# A nanobody against a methionine-centered site on TusA

A methionine, flexible and nonpolar, projects from a helix of the target, a sulfurtransferase TusA family protein from Halobacteria. Around it lie a loop proline, a tryptophan, a lysine and several acidic residues.

Target sequence: MSEHDPDVTVDSRGATCPGPLMDLIGTVKESEEGTVIDLLTGDSGSKNDVPDWLDEAGHEHLGTVQADDHWRISIRV

Starting nanobody (VHH): EVQLLESGGGEVQPGGSLRLSCAASGFTFSNKILSWYRQAPGKQREWVSVIIDFSFKVYAESVKGRFTISRDNAKNTLYLQMSSLRAEDTAVYYCAKNFNVYSGRFAEYVEYWGQGTLVTVKP

Predicted starting complex, target first:
Amino acid sequence: MSEHDPDVTVDSRGATCPGPLMDLIGTVKESEEGTVIDLLTGDSGSKNDVPDWLDEAGHEHLGTVQADDHWRISIRV
Amino acid sequence: EVQLLESGGGEVQPGGSLRLSCAASGFTFSNKILSWYRQAPGKQREWVSVIIDFSFKVYAESVKGRFTISRDNAKNTLYLQMSSLRAEDTAVYYCAKNFNVYSGRFAEYVEYWGQGTLVTVKP
């Protein structure tokens, strides 16, 4: 997996569902089209739900990388 | 004045069904992020479900496939249809209005709470 260079990193590690998704939605609403956001979450439910929300909301899921203790989900608004 | 008034709680046998309602007033209801939480005796309040924008619905793992969140914008009412109820679902259920705009702060997601309605699933 290649690293990428996000414009914004949203660190929601330690939060449980629906916290990470809510943090992402808030950041997306404050962001211009084309903004790259990395969301960090240790919550498996949120890791599964975020791509579904991105698809419905019309944002791009750039990828998900699993670290030992969390996921990094990359999004383009 | 924002108000969220839950109803529909009661006693039910295991495997039974209940539908909770939350009548909302004091804000423009459509497009708001709305959720259900519950608090079992002796436990911390926990999230159950959220409905986002028009129709995107997310559920806690413990209730997936058994609970359905929905909204009726014409009636300013949020619903939680509960089925296949279990003893561990016994709790006070709270309707909540979440913030629509987040500052990236994680300390508080709920803007307004309802007063709660008790659901008891008999052993």
């Amino acid at each position: 997996m290649s690293e990428h260079d996000p414009d914004v990193t949203v660190d929601s590690r330690g939060a449980t569902c629906p916290g990470p998704l809510m943090d992402l939605i808030g950041t997306v609403k404050e962001s211009e089209e084309g903004t790259v956001i990395d969301l960090l979450t240790g919550d498996s439910g949120s890791k599964n739900d975020v791509p579904d929300w991105l698809d419905e909301a019309g944002h791009e899921h750039l990828g998900t990388v699993q670290a030992d203790d969390h996921w990094r989900i990359s999004i383009r608004v | 004045e924002v108000q969220l008034l839950e109803s529909g709680g009661g006693e039910v046998q295991p495997g039974g069904s209940l539908r909770l309602s939350c009548a909302a007033s004091g804000f423009t209801f459509s497009n708001k992020i709305l959720s259900w939480y519950r608090q079992a005796p002796g436990k911390q309040r926990e999230w159950v479900s959220v409905i986002i924008d028009f129709s995107f619905k997310v559920y806690a793992e413990s209730v997936k496939g058994r609970f359905t969140i929905s909204r009726d914008n014409a009636k300013n009412t949020l619903y939680l249809q509960m089925s296949s109820l279990r003893a561990e679902d016994t709790a006070v259920y709270y309707c909540a209005k979440n913030f629509n705009v987040y500052s990236g702060r994680f300390a508080e997601y709920v803007e307004y709470w309802g007063q709660g309605t008790l659901v008891t699933v008999k052993p």

Numbering runs sequentially along each chain, not by an antibody scheme. Initially, binder Ile33, Asn98, Tyr102 and Tyr109 surround that methionine, Met22, while binder Trp47 covers target Cys17 and Pro18. All structures and outcomes here are computed predictions, and none has been measured. Each mutant is compared with the parent sequence, the best design so far.

## CDR2 and the base of CDR3

Val50Tyr + Ile52Met is strongly disfavored by the calculation. In the parent, Val50 grazes target Pro18 and Ile52 rests on target Leu21 and Ile25. The replacements may fit this space poorly, but the mutant cannot be placed reliably enough to tell.

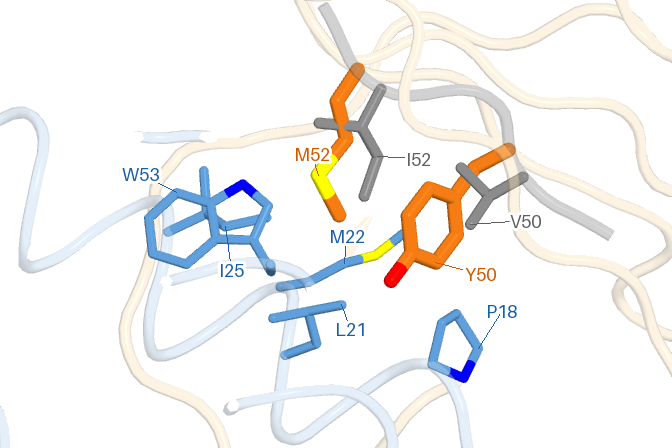
Val50Tyr and Ile52Met near target Pro18, Leu21, Met22, Ile25 and Trp53, with old side chains gray, new ones orange and target residues blue. Only one of the repeated predictions is pictured each time, with dashes for its possible hydrogen bonds; the discussion ignores those that don't recur across predictions.

Phe56Tyr + Asn98Gly underperforms in silico. Phe56 originally lies against target Asp52, Trp53 and Glu56, and Asn98 against target Met22. Either the added hydroxyl or the deleted side chain could disturb packing, though no dependable binding geometry emerges.

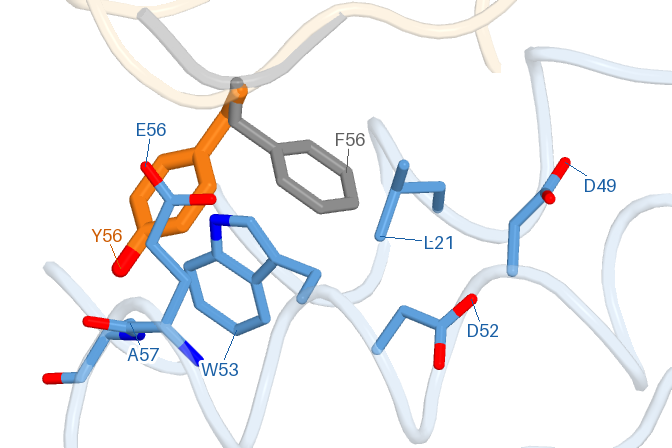
Phe56Tyr, overlaid on the parent's pose, with target Leu21, Asp49, Asp52, Trp53, Glu56 and Ala57.

Phe54Leu + Asn98Phe is computed to be favorable and becomes the parent sequence. Phe98 retains target Met22 and adds Pro18, while binder Ile52 also reaches the methionine. Position 54 has no lasting contact before or after, so wider nonpolar coverage by the new ring is the likelier, though unisolated, cause.

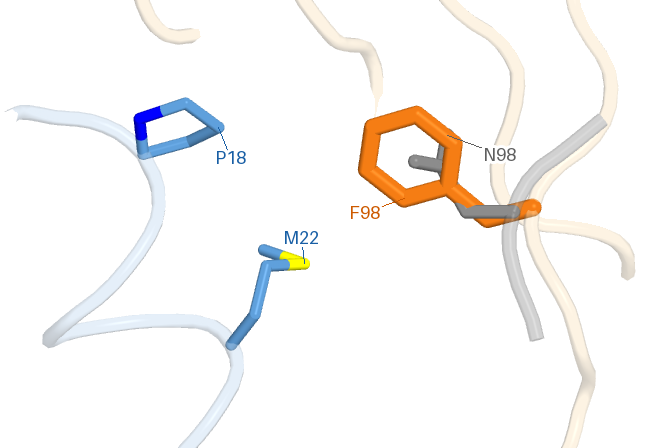
Asn98Phe beside target Pro18 and Met22.

Phe98Ser + Gly104Ala is a far poorer predicted binder, with no trustworthy placement on the target. Gly104 only brushes target Asp23 in the parent, whereas Phe98 covers target Pro18 and Met22. A small polar serine probably cannot replace that ring.

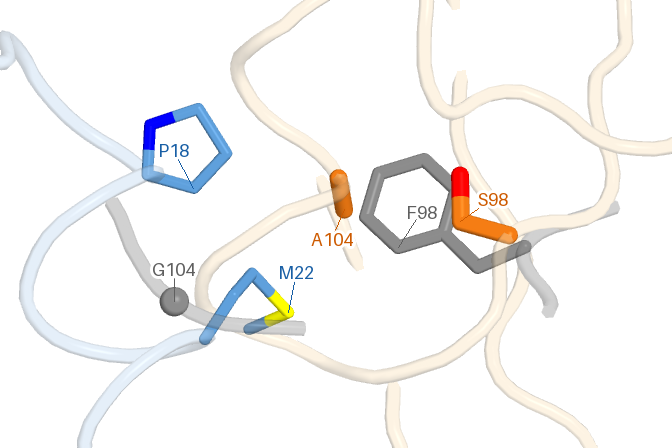
Phe98Ser and Gly104Ala, overlaid on the parent's pose, with target Pro18 and Met22.

## The CDR3 rim and the target's tryptophan

Ser103Lys + Phe106Glu leaves predicted binding about unchanged and is not kept. Lys103 gains a glancing contact with target Asp23, while Glu106 gives up the phenylalanine's packing on target Ala15. These effects may be small or may cancel.

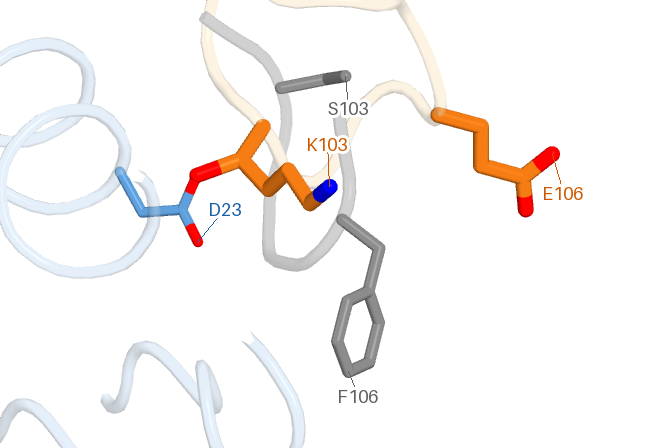
Ser103Lys and Phe106Glu with target Asp23, the parent overlaid on the new pose.

Val58Phe + Phe106Asn is predicted to destabilize the complex. Valine only skims target Cys17, Leu21 and Asp49, whereas Phe58 presses on target Leu21, Asp49 and Trp53. However, binder Ile52 loses target Leu21 and binder Phe56 loses target Asp52, suggesting that the ring crowds its neighbors. Asn106 also lets go of target Ala15.

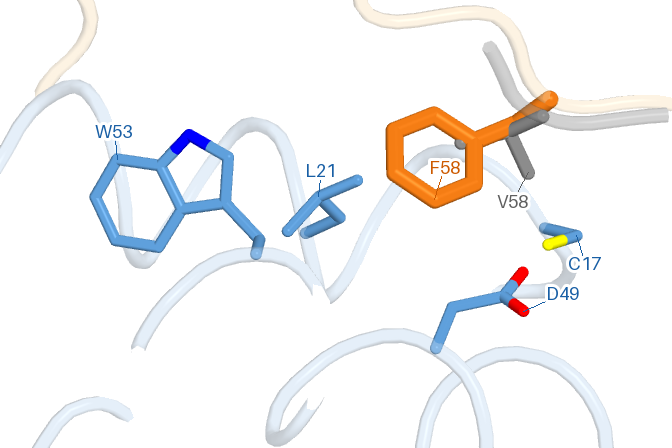
Val58Phe among target Cys17, Leu21, Asp49 and Trp53.

Phe56Leu + Ser103His underperforms severely in silico. Leu56 keeps target Trp53 but loses Asp52 and Glu56, and His103 scarcely reaches target Glu30. The binder shifts, bringing its Val50 onto target Met22 while its Tyr109 loses both that methionine and a hydrogen bond to target Asp23.

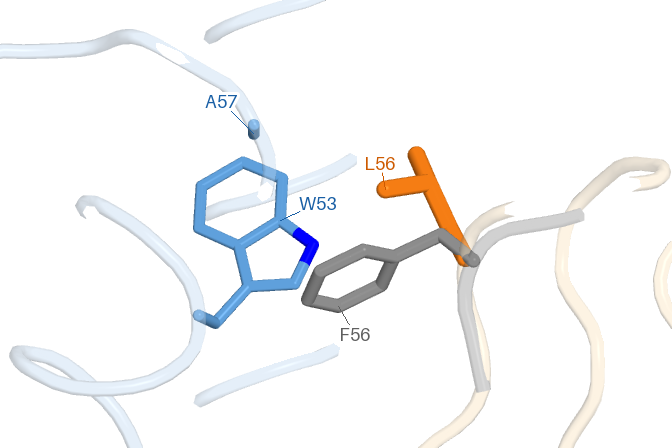
Phe56Leu with target Trp53 and Ala57, the parent overlaid on the new pose.

Phe56Leu + Asn100Glu is computed to be unfavorable. Leucine again retains only target Trp53, apparently lacking the reach of a flat ring. At binder position 100, a backbone hydrogen bond to target Lys29 fades to a light touch despite glutamate's complementary charge.

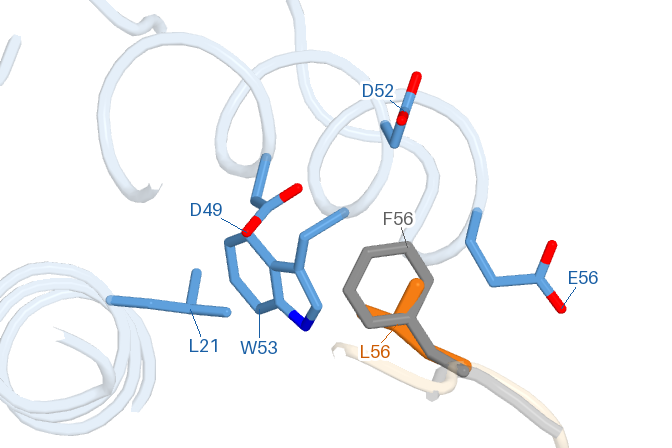
Phe56Leu near target Leu21, Asp49, Asp52, Trp53 and Glu56.

## The methionine's helix and the acidic flank

The calculation disfavors Gly104Tyr + Tyr109Glu. Tyr109 covers target Gly19 and Met22 and hydrogen-bonds to target Asp23, but neither new residue holds a contact. Glutamate removes aromatic surface and may be repelled by the aspartate.

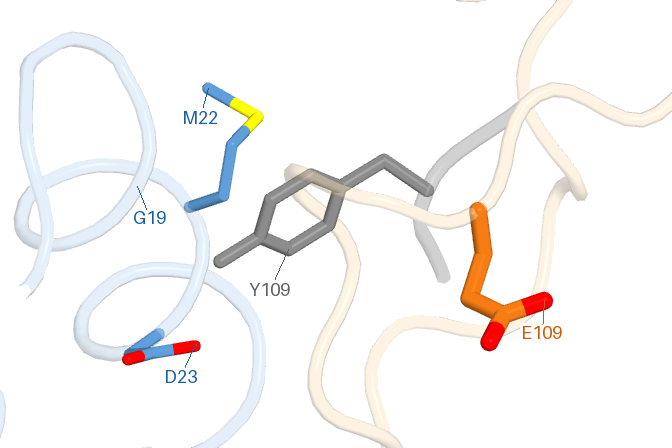
Tyr109Glu with target Gly19, Met22 and Asp23.

Ser55Asp + Val58Ile + Tyr109Glu is a poorer predicted binder. Ile58 gains packing on target Pro18 and Asp49, but the tyrosine's contacts vanish again. Asp55 also loses serine's faint contact with target Glu56, and binder Ile52 leaves target Leu21.

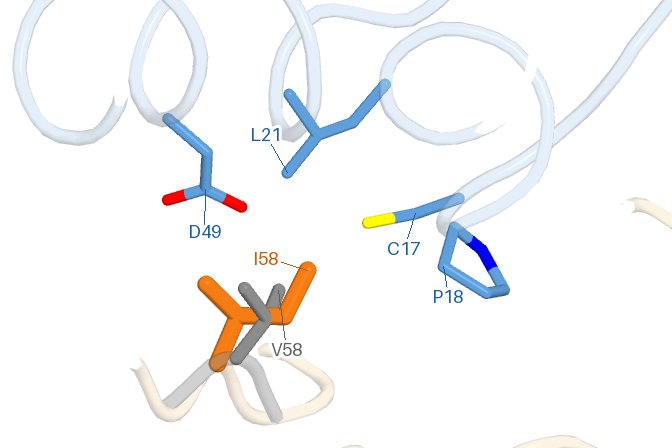
Val58Ile among target Cys17, Pro18, Leu21 and Asp49.

Phe56Leu + Tyr102Lys underperforms in silico. Position 56 again contracts onto target Trp53. Lys102 keeps tyrosine's marginal contacts with target Gly26 and Glu30 but not Met22 and Lys29, and new packing of binder Ser103 on target Thr27 apparently fails to compensate.

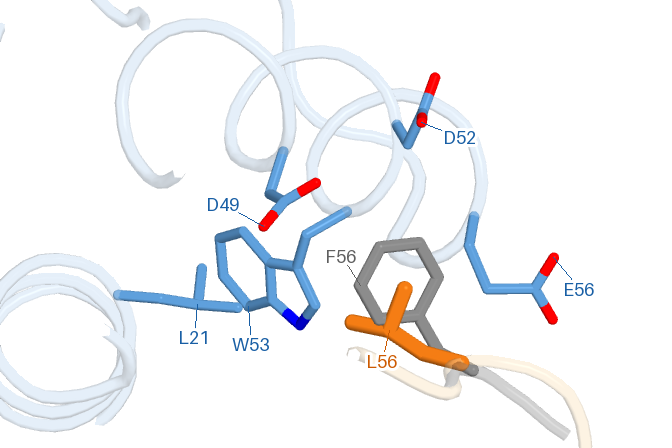
Phe56Leu with target Leu21, Asp49, Asp52, Trp53 and Glu56.

Ile33His + Tyr102His is computed to be roughly neutral, so the parent stays. His33 keeps isoleucine's contact with target Met22, and His102 packs against and hydrogen-bonds to target Asp23. Binder Arg105 gains a salt bridge and a hydrogen bond with target Asp11. The cost of stripping water from these polar groups may offset their new bonds.

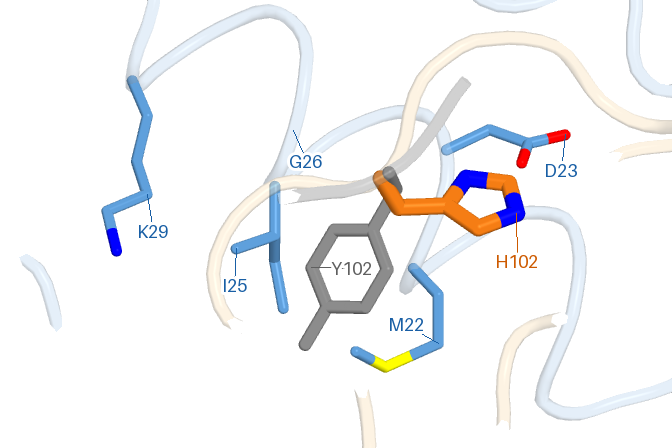
Tyr102His along target Met22, Asp23, Ile25, Gly26 and Lys29.

Val58Lys + Asn100Trp + Tyr102Arg is predicted to destabilize the complex greatly. Lys58 forms salt bridges with target Asp49 and Asp52, but Trp100 loses the backbone hydrogen bond to target Lys29, and Arg102 merely skirts target Gly26 and Glu30. The contacts do not fully explain so large a decline.

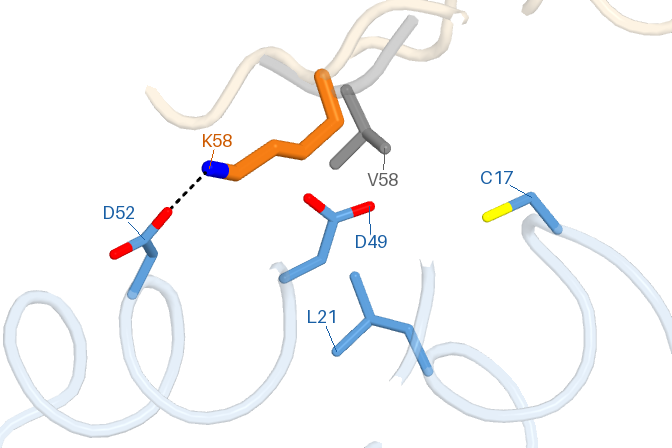
Val58Lys with target Cys17, Leu21, Asp49 and Asp52.

Val58Leu + Phe98Gly is disfavored by the calculation. Leu58 settles against target Asp49, while Gly98 abandons target Pro18 and Met22. As with serine at 98, losing the ring plausibly leaves nonpolar surface uncovered.

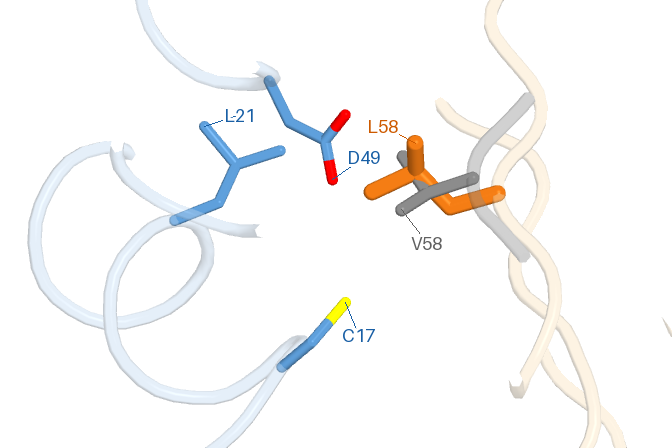
Val58Leu near target Cys17, Leu21 and Asp49.

## The tips of CDR2 and CDR3

Asp53Glu + Ser55Asp + Gly104Ala far outperforms the parent in silico and replaces it. Where Asp53 grazed target Trp53, the longer Glu53 forms a salt bridge with target Lys29. Ala104 packs against target Gly19, where no side chain shields the helix, and makes a backbone hydrogen bond to target Asp23. Asp55 has no persistent partner.

The binder also repositions: its Val50 meets target Pro18, and its Leu54 meets target Glu56 and Ala57. Binder Ile52 releases target Leu21 and Ile25, and binder Phe98 releases target Met22. No single mutation can be credited, and both Ser55Asp and Gly104Ala appear earlier in disfavored combinations.

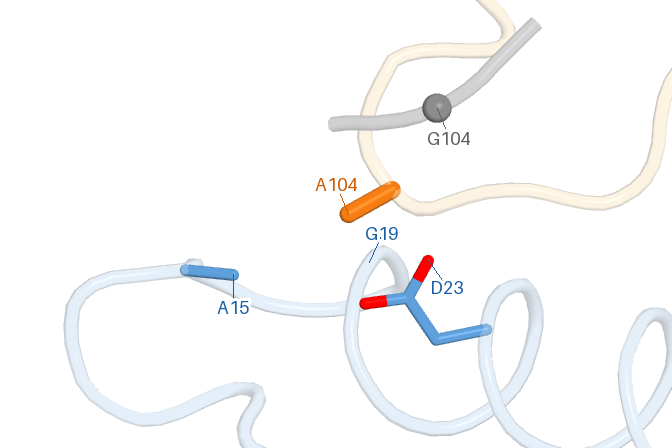
Gly104Ala with target Ala15, Gly19 and Asp23, the previous parent overlaid on the new pose.

Leu34Met + Ala104Lys is computed to be unfavorable. Position 34 stays off the interface. Lys104 lies against target Asp23 but loses alanine's backbone hydrogen bond and its fit on target Gly19, perhaps through excess length. Elsewhere, target Met22 exchanges binder Ile33 and Ile52 for Phe98 and Tyr109, binder Val58 leaves target Pro18, and binder Phe56 gains target Glu56.

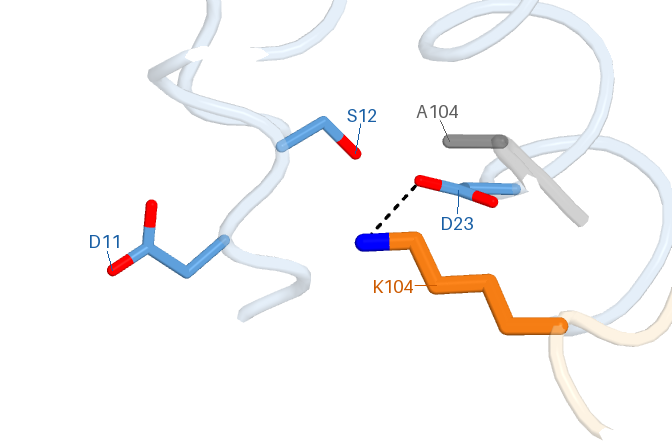
Ala104Lys with target Asp11, Ser12 and Asp23, the parent overlaid on the new pose.

Phe29Val + Leu54Gly + Val58Ile makes little computed difference and is set aside. Gly54 surrenders leucine's packing on target Glu56 and Ala57. In possible compensation, Ile58 adds target Leu21 to Pro18, and binder Phe56 picks up target Glu56. Binder position 29 makes no regular contact.

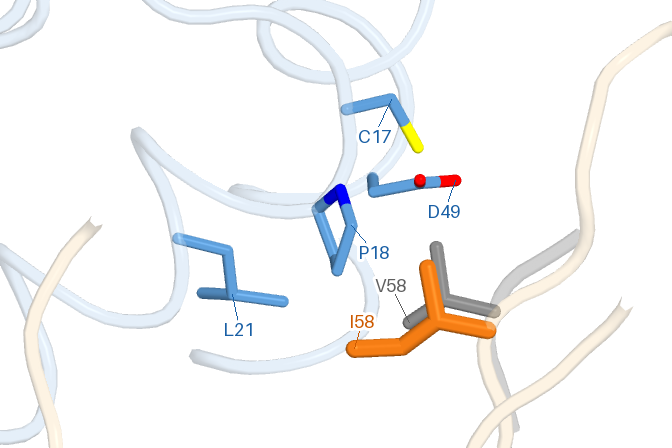
Val58Ile with target Cys17, Pro18, Leu21 and Asp49.

Phe29Val + Phe106Trp is a better predicted binder and is carried forward. In the repositioned parent, Phe106 lies on target Pro18 and Met22, and tryptophan keeps both partners. Its broader ring may cover them more fully, although a contribution from Val29, off the interface, cannot be excluded.

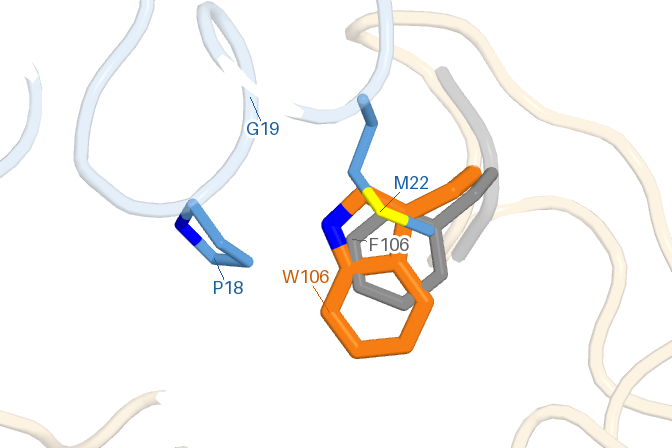
Phe106Trp beside target Pro18, Gly19 and Met22.

## The interface as a whole

The best design carries Phe29Val + Asp53Glu + Phe54Leu + Ser55Asp + Asn98Phe + Gly104Ala + Phe106Trp. It is a far better predicted binder than the starting nanobody, and its interface is modelled with confidence.

Final sequence: EVQLLESGGGEVQPGGSLRLSCAASGFTVSNKILSWYRQAPGKQREWVSVIIELDFKVYAESVKGRFTISRDNAKNTLYLQMSSLRAEDTAVYYCAKFFNVYSARWAEYVEYWGQGTLVTVKP

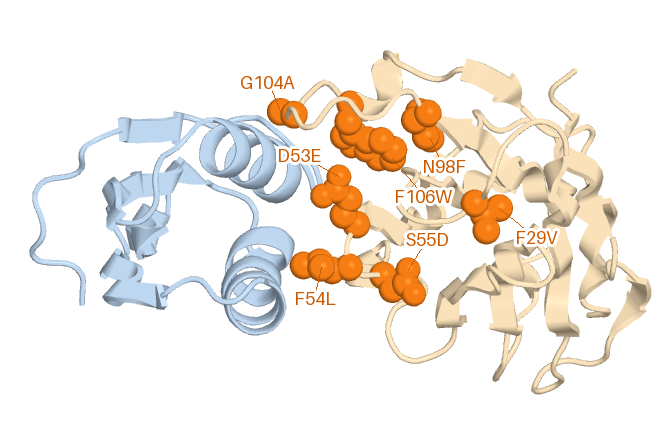
The final complex, with the target pale blue, the binder pale orange and side chains that differ from the start as orange spheres.

The predictions favor a nonpolar cover over target Met22 and Pro18. Binder Ile33, Ile52 and Tyr102 meet the methionine, Trp47 and Val58 meet the proline, and a large aromatic at 106 spans both. Nearby, they favor phenylalanine at 56 against target Leu21, Asp52 and Trp53. The preferred arrangement also has a glutamate at 53 reaching target Lys29, and a small residue at 104 whose backbone can approach target Asp23. Binder Leu54 adds packing but appears replaceable.

The changes to avoid, inferred from combined mutations, are leucine or tyrosine at 56, small residues at 98, bulky ones at 104, and aromatic or charged ones at 58. Enlarging Val50 while replacing Ile52, substituting Asn100, and placing glutamate at 109 are also disfavored, at least before the binder repositions. New salt bridges alone do not ensure better predicted binding, and the calculations generally favor preserving aromatic packing and backbone hydrogen bonds.